Client: The target is quinol monooxygenase from Actinomycetes: MATIVSATWIAIEGHEGTVAESLQSLVEATHAEPGNLVYEVYVDDAEPRVFRIFEKYVDDDAFQAHIDSPHFSEYGTLGAIPHLEGRERRTFRAL
The starting antibody Fv, numbered sequentially along each chain, is: VH: EVQLVESGPALVKPTQTLTLTCSFSGFSLDDDFLAVSWIRQPPGKALEWLALIVEVKGKEYITYSSSLKTRLTISKDTSKSQVVLTMTNMDPVDTATYYCARMPLYISPDLEDKDLWGRGTLVTVSS VL: QPVLTQPPSASGTPGQRVTISCSGSSSDFDEYRVSWYQQVPGTAPKLLIYGKNKRPSGVPDRFSGSKSATSASLAISGLQSEDEADYYCAAEDYFIFIPRVFGGGTKLTVL

This is the structural model for those sequences.
């Protein structure tokens, strides 16, 4: 059963470039995961500090592998997250 | 074989600066994602994380406990296989066993020794 | 950051199954990774359970972990006298560059 995730990351003012750069690298690395089906990041047209992340994995174990990966550690935990002032994550199942 | 050993003074007077050294073997601080953390445990009380240092692709990352960050400095000396923690303005409430530990910042199928701890060193702060 | 609450003590007899709970204080506890440590008095903590339910090499499979949105549990089956120790849960918010938060610990007595 597929795991679907929607996340919003809000960069600290002036840190948008750093967050965007880390997210671009995270997208590239996440696409190489055998269990990742979708990983797309969008920037809000009106609010350049707001990034929306849409994710889909073959199952919960695949999502856990993404979070546990060295590329999430490098680009997520170390690269982007210290530059955020807010974040939210919600999980879904396909209808 | 991976080993970590803490060293430093057993007794510190209030207001003094504590310097602790974590000496290690069997891994390198240049190894990506292998963080060295400092953790303390006051006698009979819970563990409290203090700081970490890690290198990824030649870039160094440091994080401190938010409540103690103004008193803490962590650094590494790769040539000596050491990590050093400095804590200023010591107080009797800072009496604790201080541990260093190696902590990988990701999970993989081959993490047979994920968190490896030194034996700890007791630091007593009293007049 | 969540506050992790553990019962201060637990007990069991050899061969029994014992469960030690760890509850998180915040509504976002589901976003944290939970690990479990064993500490024999006078020694350093030893990692027992990490990730969802993984064990480092040398940890018997009678130790297992589980986690829900609001709590985590360590289960010890086939309890043995050498399991008498302090047990700590620890949580890490993998979305923030922050330290591990430890529970207050549970003293397990083997009767």
């Amino acid at each position: 059963m597929a795991t679907i995730v929607s996340a919003t990351w809000i960069a600290i003012e002036g840190h948008e470039g750093t967050v965007a750069e880390s997210l671009q690298s995270l997208v590239e690395a996440t696409h190489a995961e055998p269990g990742n089906l979708v990983y797309e990041v969008y920037v809000d047209d009106a609010e350049p500090r707001v990034f929306r992340i849409f994710e889909k994995y073959v199952d919960d174990d695949a999502f856990q592998a993404h979070i546990d990966s060295p590329h999430f550690s490098e680009y997520g935990t170390l690269g982007a997250i210290p530059h955020l002032e807010g974040r939210e994550r919600r999980t879904f199942r396909a209808l | 074989e991976v080993q970590l050993v803490e060293s430093g003074p057993a007794l510190v007077k209030p207001t003094q600066t504590l310097t602790l050294t974590c000496s290690f073997s069997g891994f390198s601080l240049d190894d990506d994602f292998l963080a060295v953390s400092w953790i303390r445990q006051p006698p009979g009380k819970a563990l409290e994380w203090l700081a970490l240092i890690v290198e990824v692709k030649g870039k160094e990352y440091i994080t401190y406990s938010s409540s103690l960050k103004t008193r803490l400095t962590i650094s590494k000396d790769t040539s000596k296989s050491q990590v050093v923690l400095t804590m200023t303005n010591m107080d009797p409430v800072d009496t604790a066993t201080y541990y260093c530990a190696r902590m990988p910042l990701y999970i993989s199928p081959d993490l047979e020794d994920k968190d490896l701890w030194g034996r700890g060193t007791l630091v007593t702060v009293s007049s | 950051q969540p506050v992790l609450t553990q019962p201060p003590s637990a007990s069991g007899t050899p061969g029994q199954r014992v469960t030690i709970s760890c509850s998180g204080s915040s509504s976002d506890f589901d976003e944290y990774r939970v690990s479990w440590y064993q500490q024999v008095p006078g020694t350093a903590p030893k990692l027992l359970i990490y990730g969802k339910n993984k064990r480092p090499s040398g940890v018997p499979d009678r130790f297992s972990g589980s986690k829900s949105a609001t709590s985590a549990s360590l289960a010890i089956s086939g309890l043995q006298s050498e399991d008498e120790a302090d047990y700590y849960c620890a949580a890490e918010d993998y979305f923030i560059f922050i330290p591990r938060v430890f529970g207050g610990g549970t003293k397990l007595t083997v009767l």

Consultant: Every structure and binding outcome here is a computer prediction, not a measurement.

Client: How would H:Y61M/L:D93L fare against the starting design?

Consultant: Likely far worse. H:Tyr61 rests on target Leu78, and L:Asp93 forms a salt bridge with target Arg87, which leucine cannot do. The variant has no reliable pose, so the cause is uncertain. The start remains the working design.

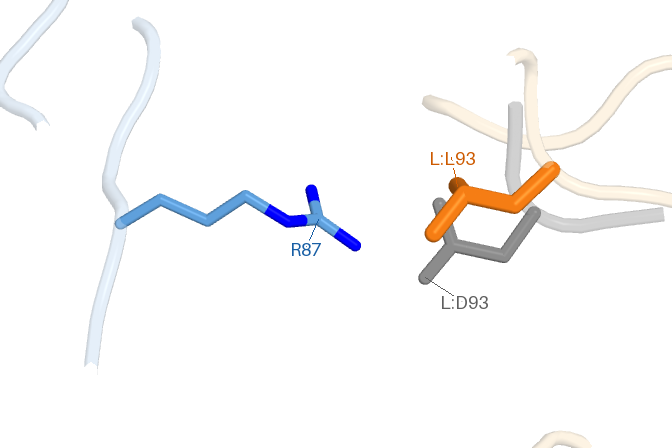
L:D93L overlaid on the earlier pose near target Arg87, with the old side chain gray, the new orange and the target blue. Dashes in these pictures mark polar contacts in a single prediction; the text goes by what most predictions agree on, which may be fewer bonds.

Client: Should I prioritize H:F33H/L:F95L?

Consultant: No, predicted binding falls. H:Phe33 covers target Pro70, Ser73 and Glu74, while L:Phe95 meets target Ile67, Phe72 and Arg89. Smaller replacements may cover these surfaces less well, though the variant's placement is uncertain.

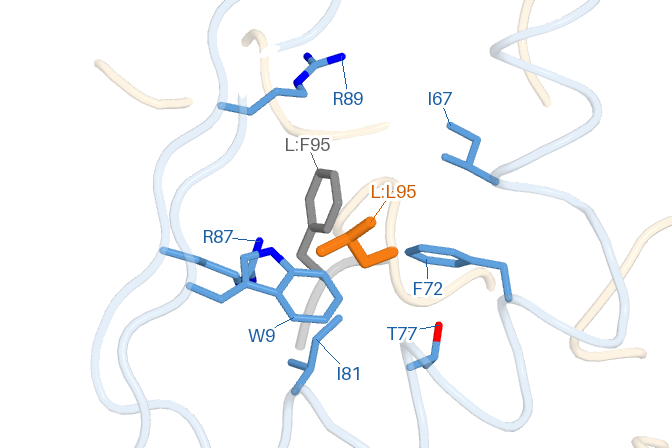
L:F95L with target Ile67, Phe72 and Arg89.

Client: Would H:F33G/L:I96L make the binder better?

Consultant: Probably not; it looks far worse. Glycine removes the H:Phe33 ring entirely, and leucine reshapes the side chain touching target Ile81. Losing the ring seems the greater disruption, but no dependable pose emerges.

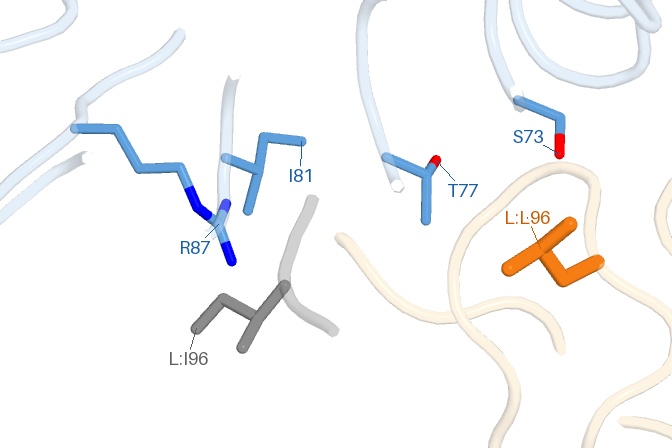
L:I96L overlaid on the earlier pose near target Thr77 and Ile81.

Client: How does binding shift with H:I107F/L:R33Y?

Consultant: Sharply downward, the predictions say. Both original residues hold target Asp68: H:Ile107 by packing and a backbone hydrogen bond, L:Arg33 by a salt bridge. Tyrosine lacks that charge and phenylalanine may crowd the site, although the new arrangement is unresolved.

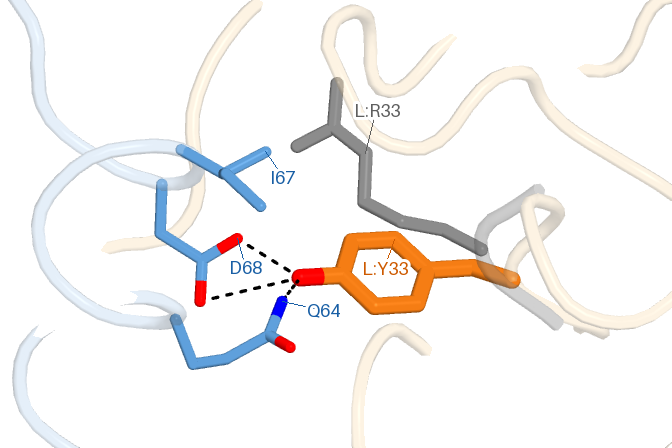
L:R33Y with target Gln64, Ile67 and Asp68.

Client: Might L:R33F/L:Y94I bind more poorly?

Consultant: Yes, much poorer binding is expected, with no trustworthy pose. Asp68 on the target again loses its positive partner. L:Tyr94 lies against target Ile67 and hydrogen-bonds to Arg89, a bond isoleucine's side chain cannot make.

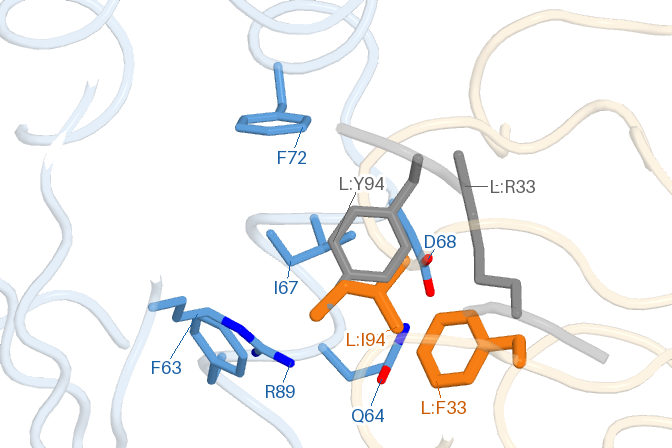
L:R33F/L:Y94I overlaid on the earlier pose near target Ile67, Asp68 and Arg89.

Client: Would H:Y106F/L:E31D be a gain or a loss?

Consultant: Neither, by prediction. H:Phe106 still sits on target Pro70, suggesting the hydroxyl is dispensable. Shortening L:Glu31 moves its salt bridge from target Arg87 to Arg89. Elsewhere, H:Tyr61 gains a hydrogen bond to target Glu74 while the heavy CDR3 loop loses backbone bonds. The working design stays.

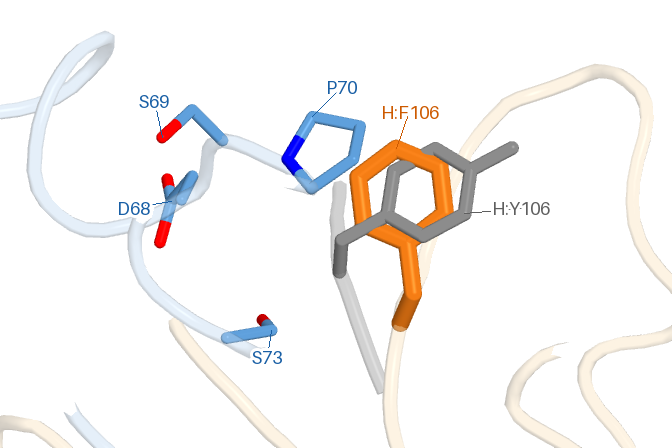
H:Y106F with target Ser69, Pro70 and Ser73.

Client: How would L:E92Q/L:I96E compare with the working design?

Consultant: Likely far better, so this becomes the working design. Neither L:Glu92 nor its replacement steadily touches the target. L:Ile96 leaves target Ile81, and the glutamate only grazes Thr77. Neighboring L:Phe97, however, now settles against target Ser73 and Thr77. Moving a negative charge along the light CDR3 loop may reposition that ring, but neither mutation can be credited alone.

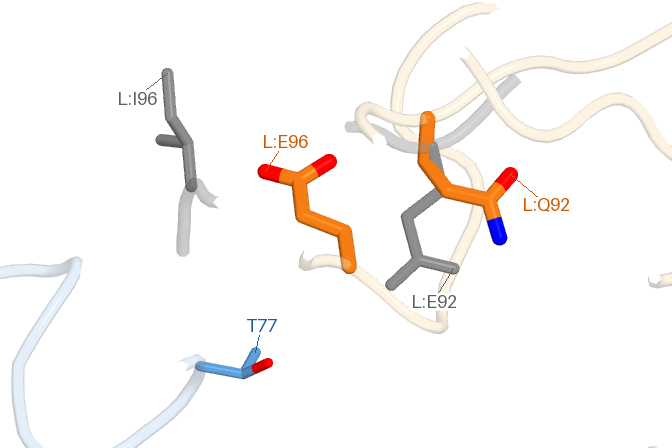
L:E92Q/L:I96E near target Thr77, with the old binder overlaid on the new pose.

Client: Is H:I107D/L:E31D worth prioritizing?

Consultant: No, computed binding falls. L:Glu31 now only rests against target Arg89, and aspartate turns that into a salt bridge. But H:Asp107, while keeping the backbone bond, puts a negative charge beside target Asp68. Repulsion plausibly outweighs the new bridge, and L:Phe97 also loses touch with that target aspartate.

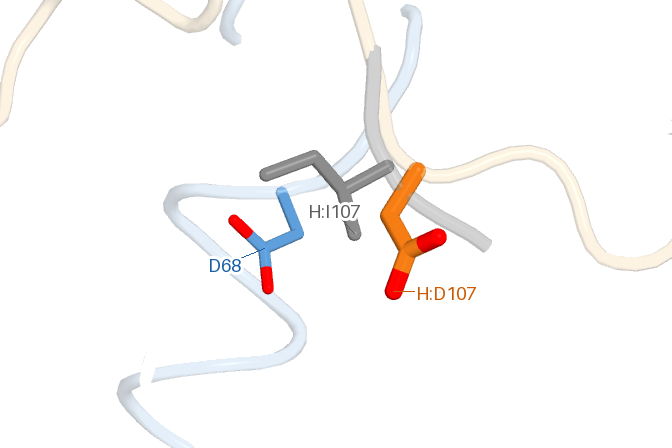
H:I107D beside target Asp68.

Client: Would L:E31D/L:I98T improve the binder?

Consultant: Probably, yes, and both are carried into the working design. L:Asp31 again bridges to target Arg89, this time with H:Ile107 intact. Position L:98 makes no lasting target contact as isoleucine or threonine. The bridge is the visible explanation, though threonine could contribute indirectly.

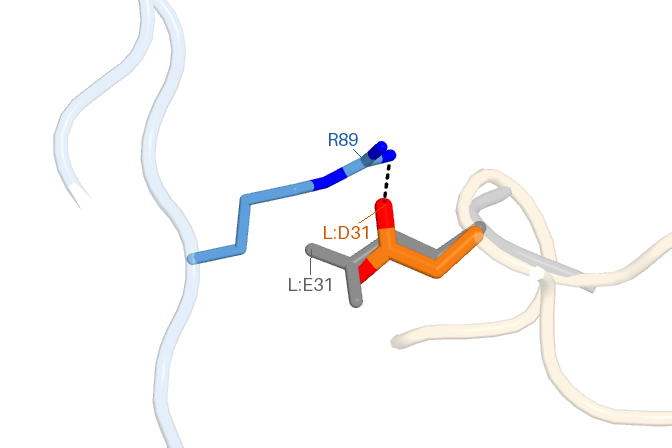
L:E31D beside target Arg89.

Client: Does binding shift with H:Y106H/L:D28N?

Consultant: Not appreciably in the predictions, so the working design stands. Histidine lies on target Pro70 as tyrosine does, suggesting that various flat rings suit this spot. Neither L:Asp28 nor its replacement engages the target steadily.

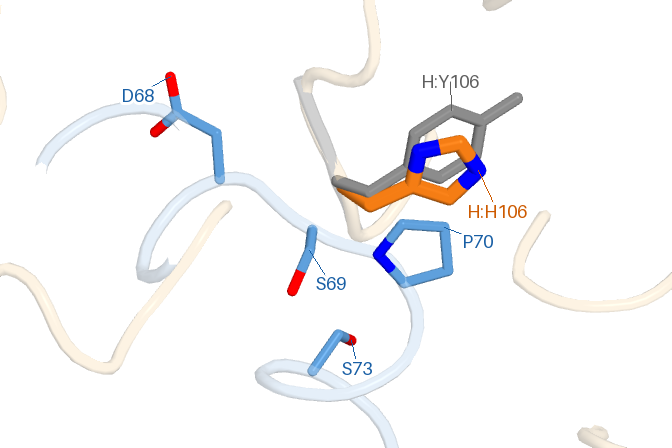
H:Y106H with target Ser69, Pro70 and Ser73.

Client: Should I expect poorer binding from H:D110E/L:F97P?

Consultant: Yes, much poorer binding is predicted. Position H:110 has no stable target contact either way. L:Phe97 spans target Asp68, Ser73 and Thr77, whereas proline reaches only Thr77 and constrains the backbone. H:Ile107 also loses its backbone bond to target Asp68, so the disturbance seems to cross between chains.

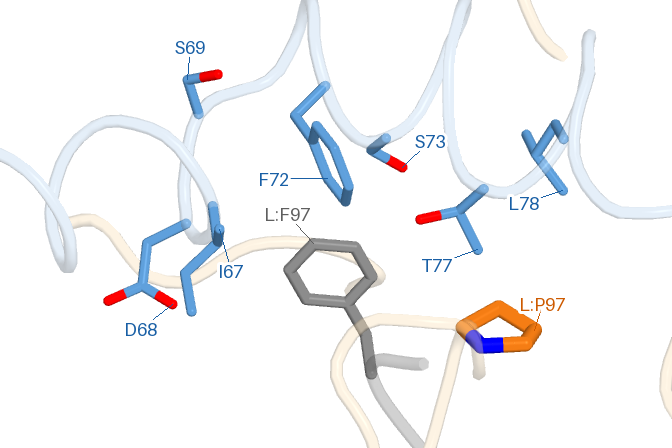
L:F97P with target Asp68, Ser73 and Thr77.

Client: Is L:F97P/L:R100G a gain or a loss?

Consultant: A large predicted loss. L:Pro97 touches target Thr77 and Pro82, abandoning Asp68 and Ser73, and H:Leu105 and H:Ile107 lose their backbone bonds to the target. L:Arg100 has no steady contact to lose, although glycine might loosen the loop.

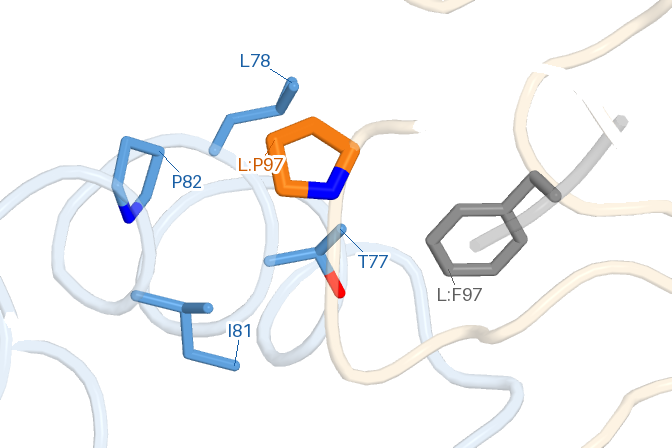
L:F97P near target Thr77 and Pro82, with the old binder overlaid on the new pose.

Client: How would L:Y94R/L:F97L fare against the working design?

Consultant: Likely worse. L:Tyr94 now nestles against target Ile67, Phe72 and Arg89. Arginine keeps Ile67 and hydrogen-bonds to target Gln64, but gives up the others. L:Leu97 leaves the phenylalanine's site for target Leu78. These new contacts apparently cannot replace broad aromatic packing.

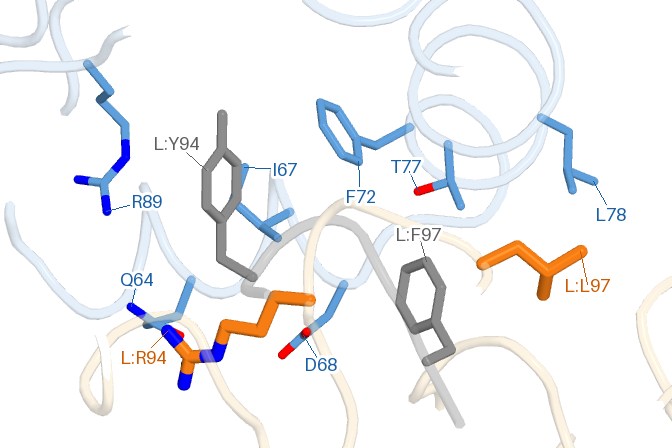
L:Y94R/L:F97L with target Gln64, Ile67, Phe72 and Leu78.

Client: Should I prioritize H:Y106H/L:F97P?

Consultant: No, predicted binding drops steeply. L:Pro97 retains only target Thr77, H:His106 slips off target Pro70 to brush Asp68, and the heavy CDR3 backbone bonds disappear. Since this histidine was tolerated earlier, proline is the likelier cause.

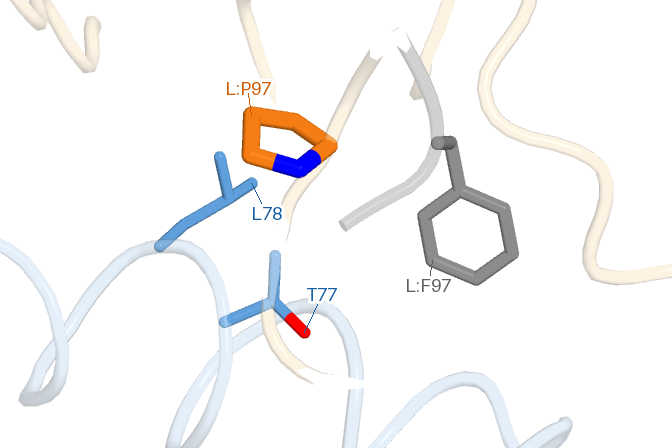
L:F97P near target Thr77 and Leu78, with the old binder overlaid on the new pose.

Client: Would H:I107T/L:F97P make it better?

Consultant: Probably not; it looks far worse. H:Thr107 touches target Asp68 and Ser69 and hydrogen-bonds to Ser73, but lacks isoleucine's backbone bond to Asp68. L:Pro97 meets target Thr77 and Leu78, and H:Tyr106 leaves target Pro70. Steep losses with such different partner mutations implicate the proline.

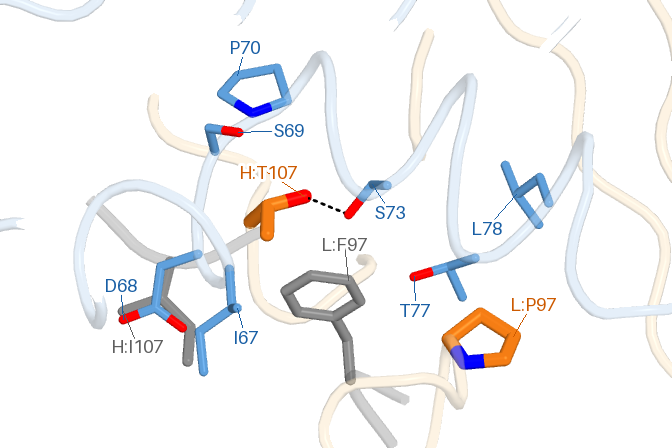
H:I107T/L:F97P with target Asp68, Ser73, Thr77 and Leu78.

Client: How does binding shift with L:D93S/L:Y94R?

Consultant: Far downward, as modelled. L:Ser93 drops the salt bridge to target Arg87, and L:Arg94 again forgoes target Phe72 and Arg89. New bridges, from L:Arg94 to target Asp68 and L:Glu96 to target Arg87, seem not to compensate. Where a charge sits may matter as much as having it.

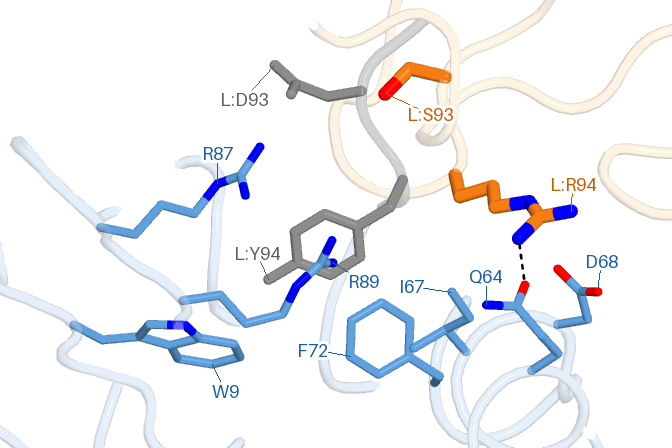
L:D93S/L:Y94R with target Asp68, Phe72, Arg87 and Arg89.

Client: Which design is best overall?

Consultant: The one carrying L:E31D/L:E92Q/L:I96E/L:I98T, which has a confidently modelled interface and is predicted to bind far better than the start.
Its sequence is: VH: EVQLVESGPALVKPTQTLTLTCSFSGFSLDDDFLAVSWIRQPPGKALEWLALIVEVKGKEYITYSSSLKTRLTISKDTSKSQVVLTMTNMDPVDTATYYCARMPLYISPDLEDKDLWGRGTLVTVSS VL: QPVLTQPPSASGTPGQRVTISCSGSSSDFDDYRVSWYQQVPGTAPKLLIYGKNKRPSGVPDRFSGSKSATSASLAISGLQSEDEADYYCAAQDYFEFTPRVFGGGTKLTVL

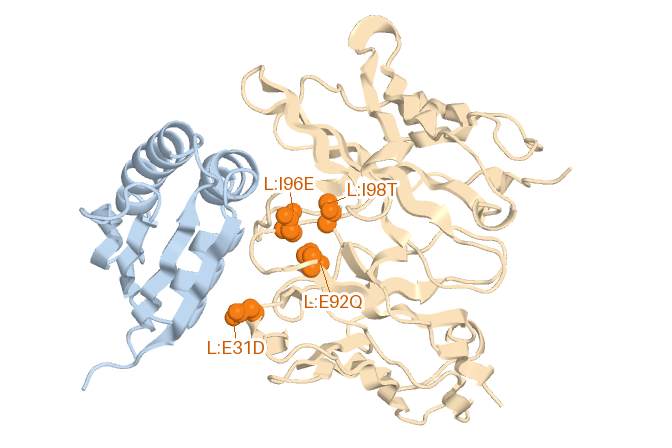
The final complex, with the target pale blue, the binder pale orange and the changed side chains as orange spheres.

Client: What does this target want from a binder?

Consultant: The predictions favor aromatic packing along its helical surface, flanked by matched charges, though paired mutations make individual roles inferences. L:Phe97 covers target Asp68, Ser73 and Thr77, L:Tyr94 and L:Phe95 meet target Phe72, and H:Phe33 lies over target Pro70. Position H:106 accepts several rings, while H:Val54, H:Tyr61 and H:Leu105 give target Leu78 hydrophobic partners.

Aspartates at L:31 and L:93 suit target Arg89 and Arg87. Positive side chains at L:33, L:52 and H:57 pair with target Asp68, Asp61 and Glu74, respectively. The backbone bonds from H:Leu105 and H:Ile107 are worth preserving, as are glutamine at L:92, glutamate at L:96 and threonine at L:98, despite their scant direct contact.

The predictions disfavor proline or leucine at L:97, arginine at L:94, shrinking H:Phe33, neutralizing L:Arg33 or L:Asp93, and placing a negative charge beside target Asp68.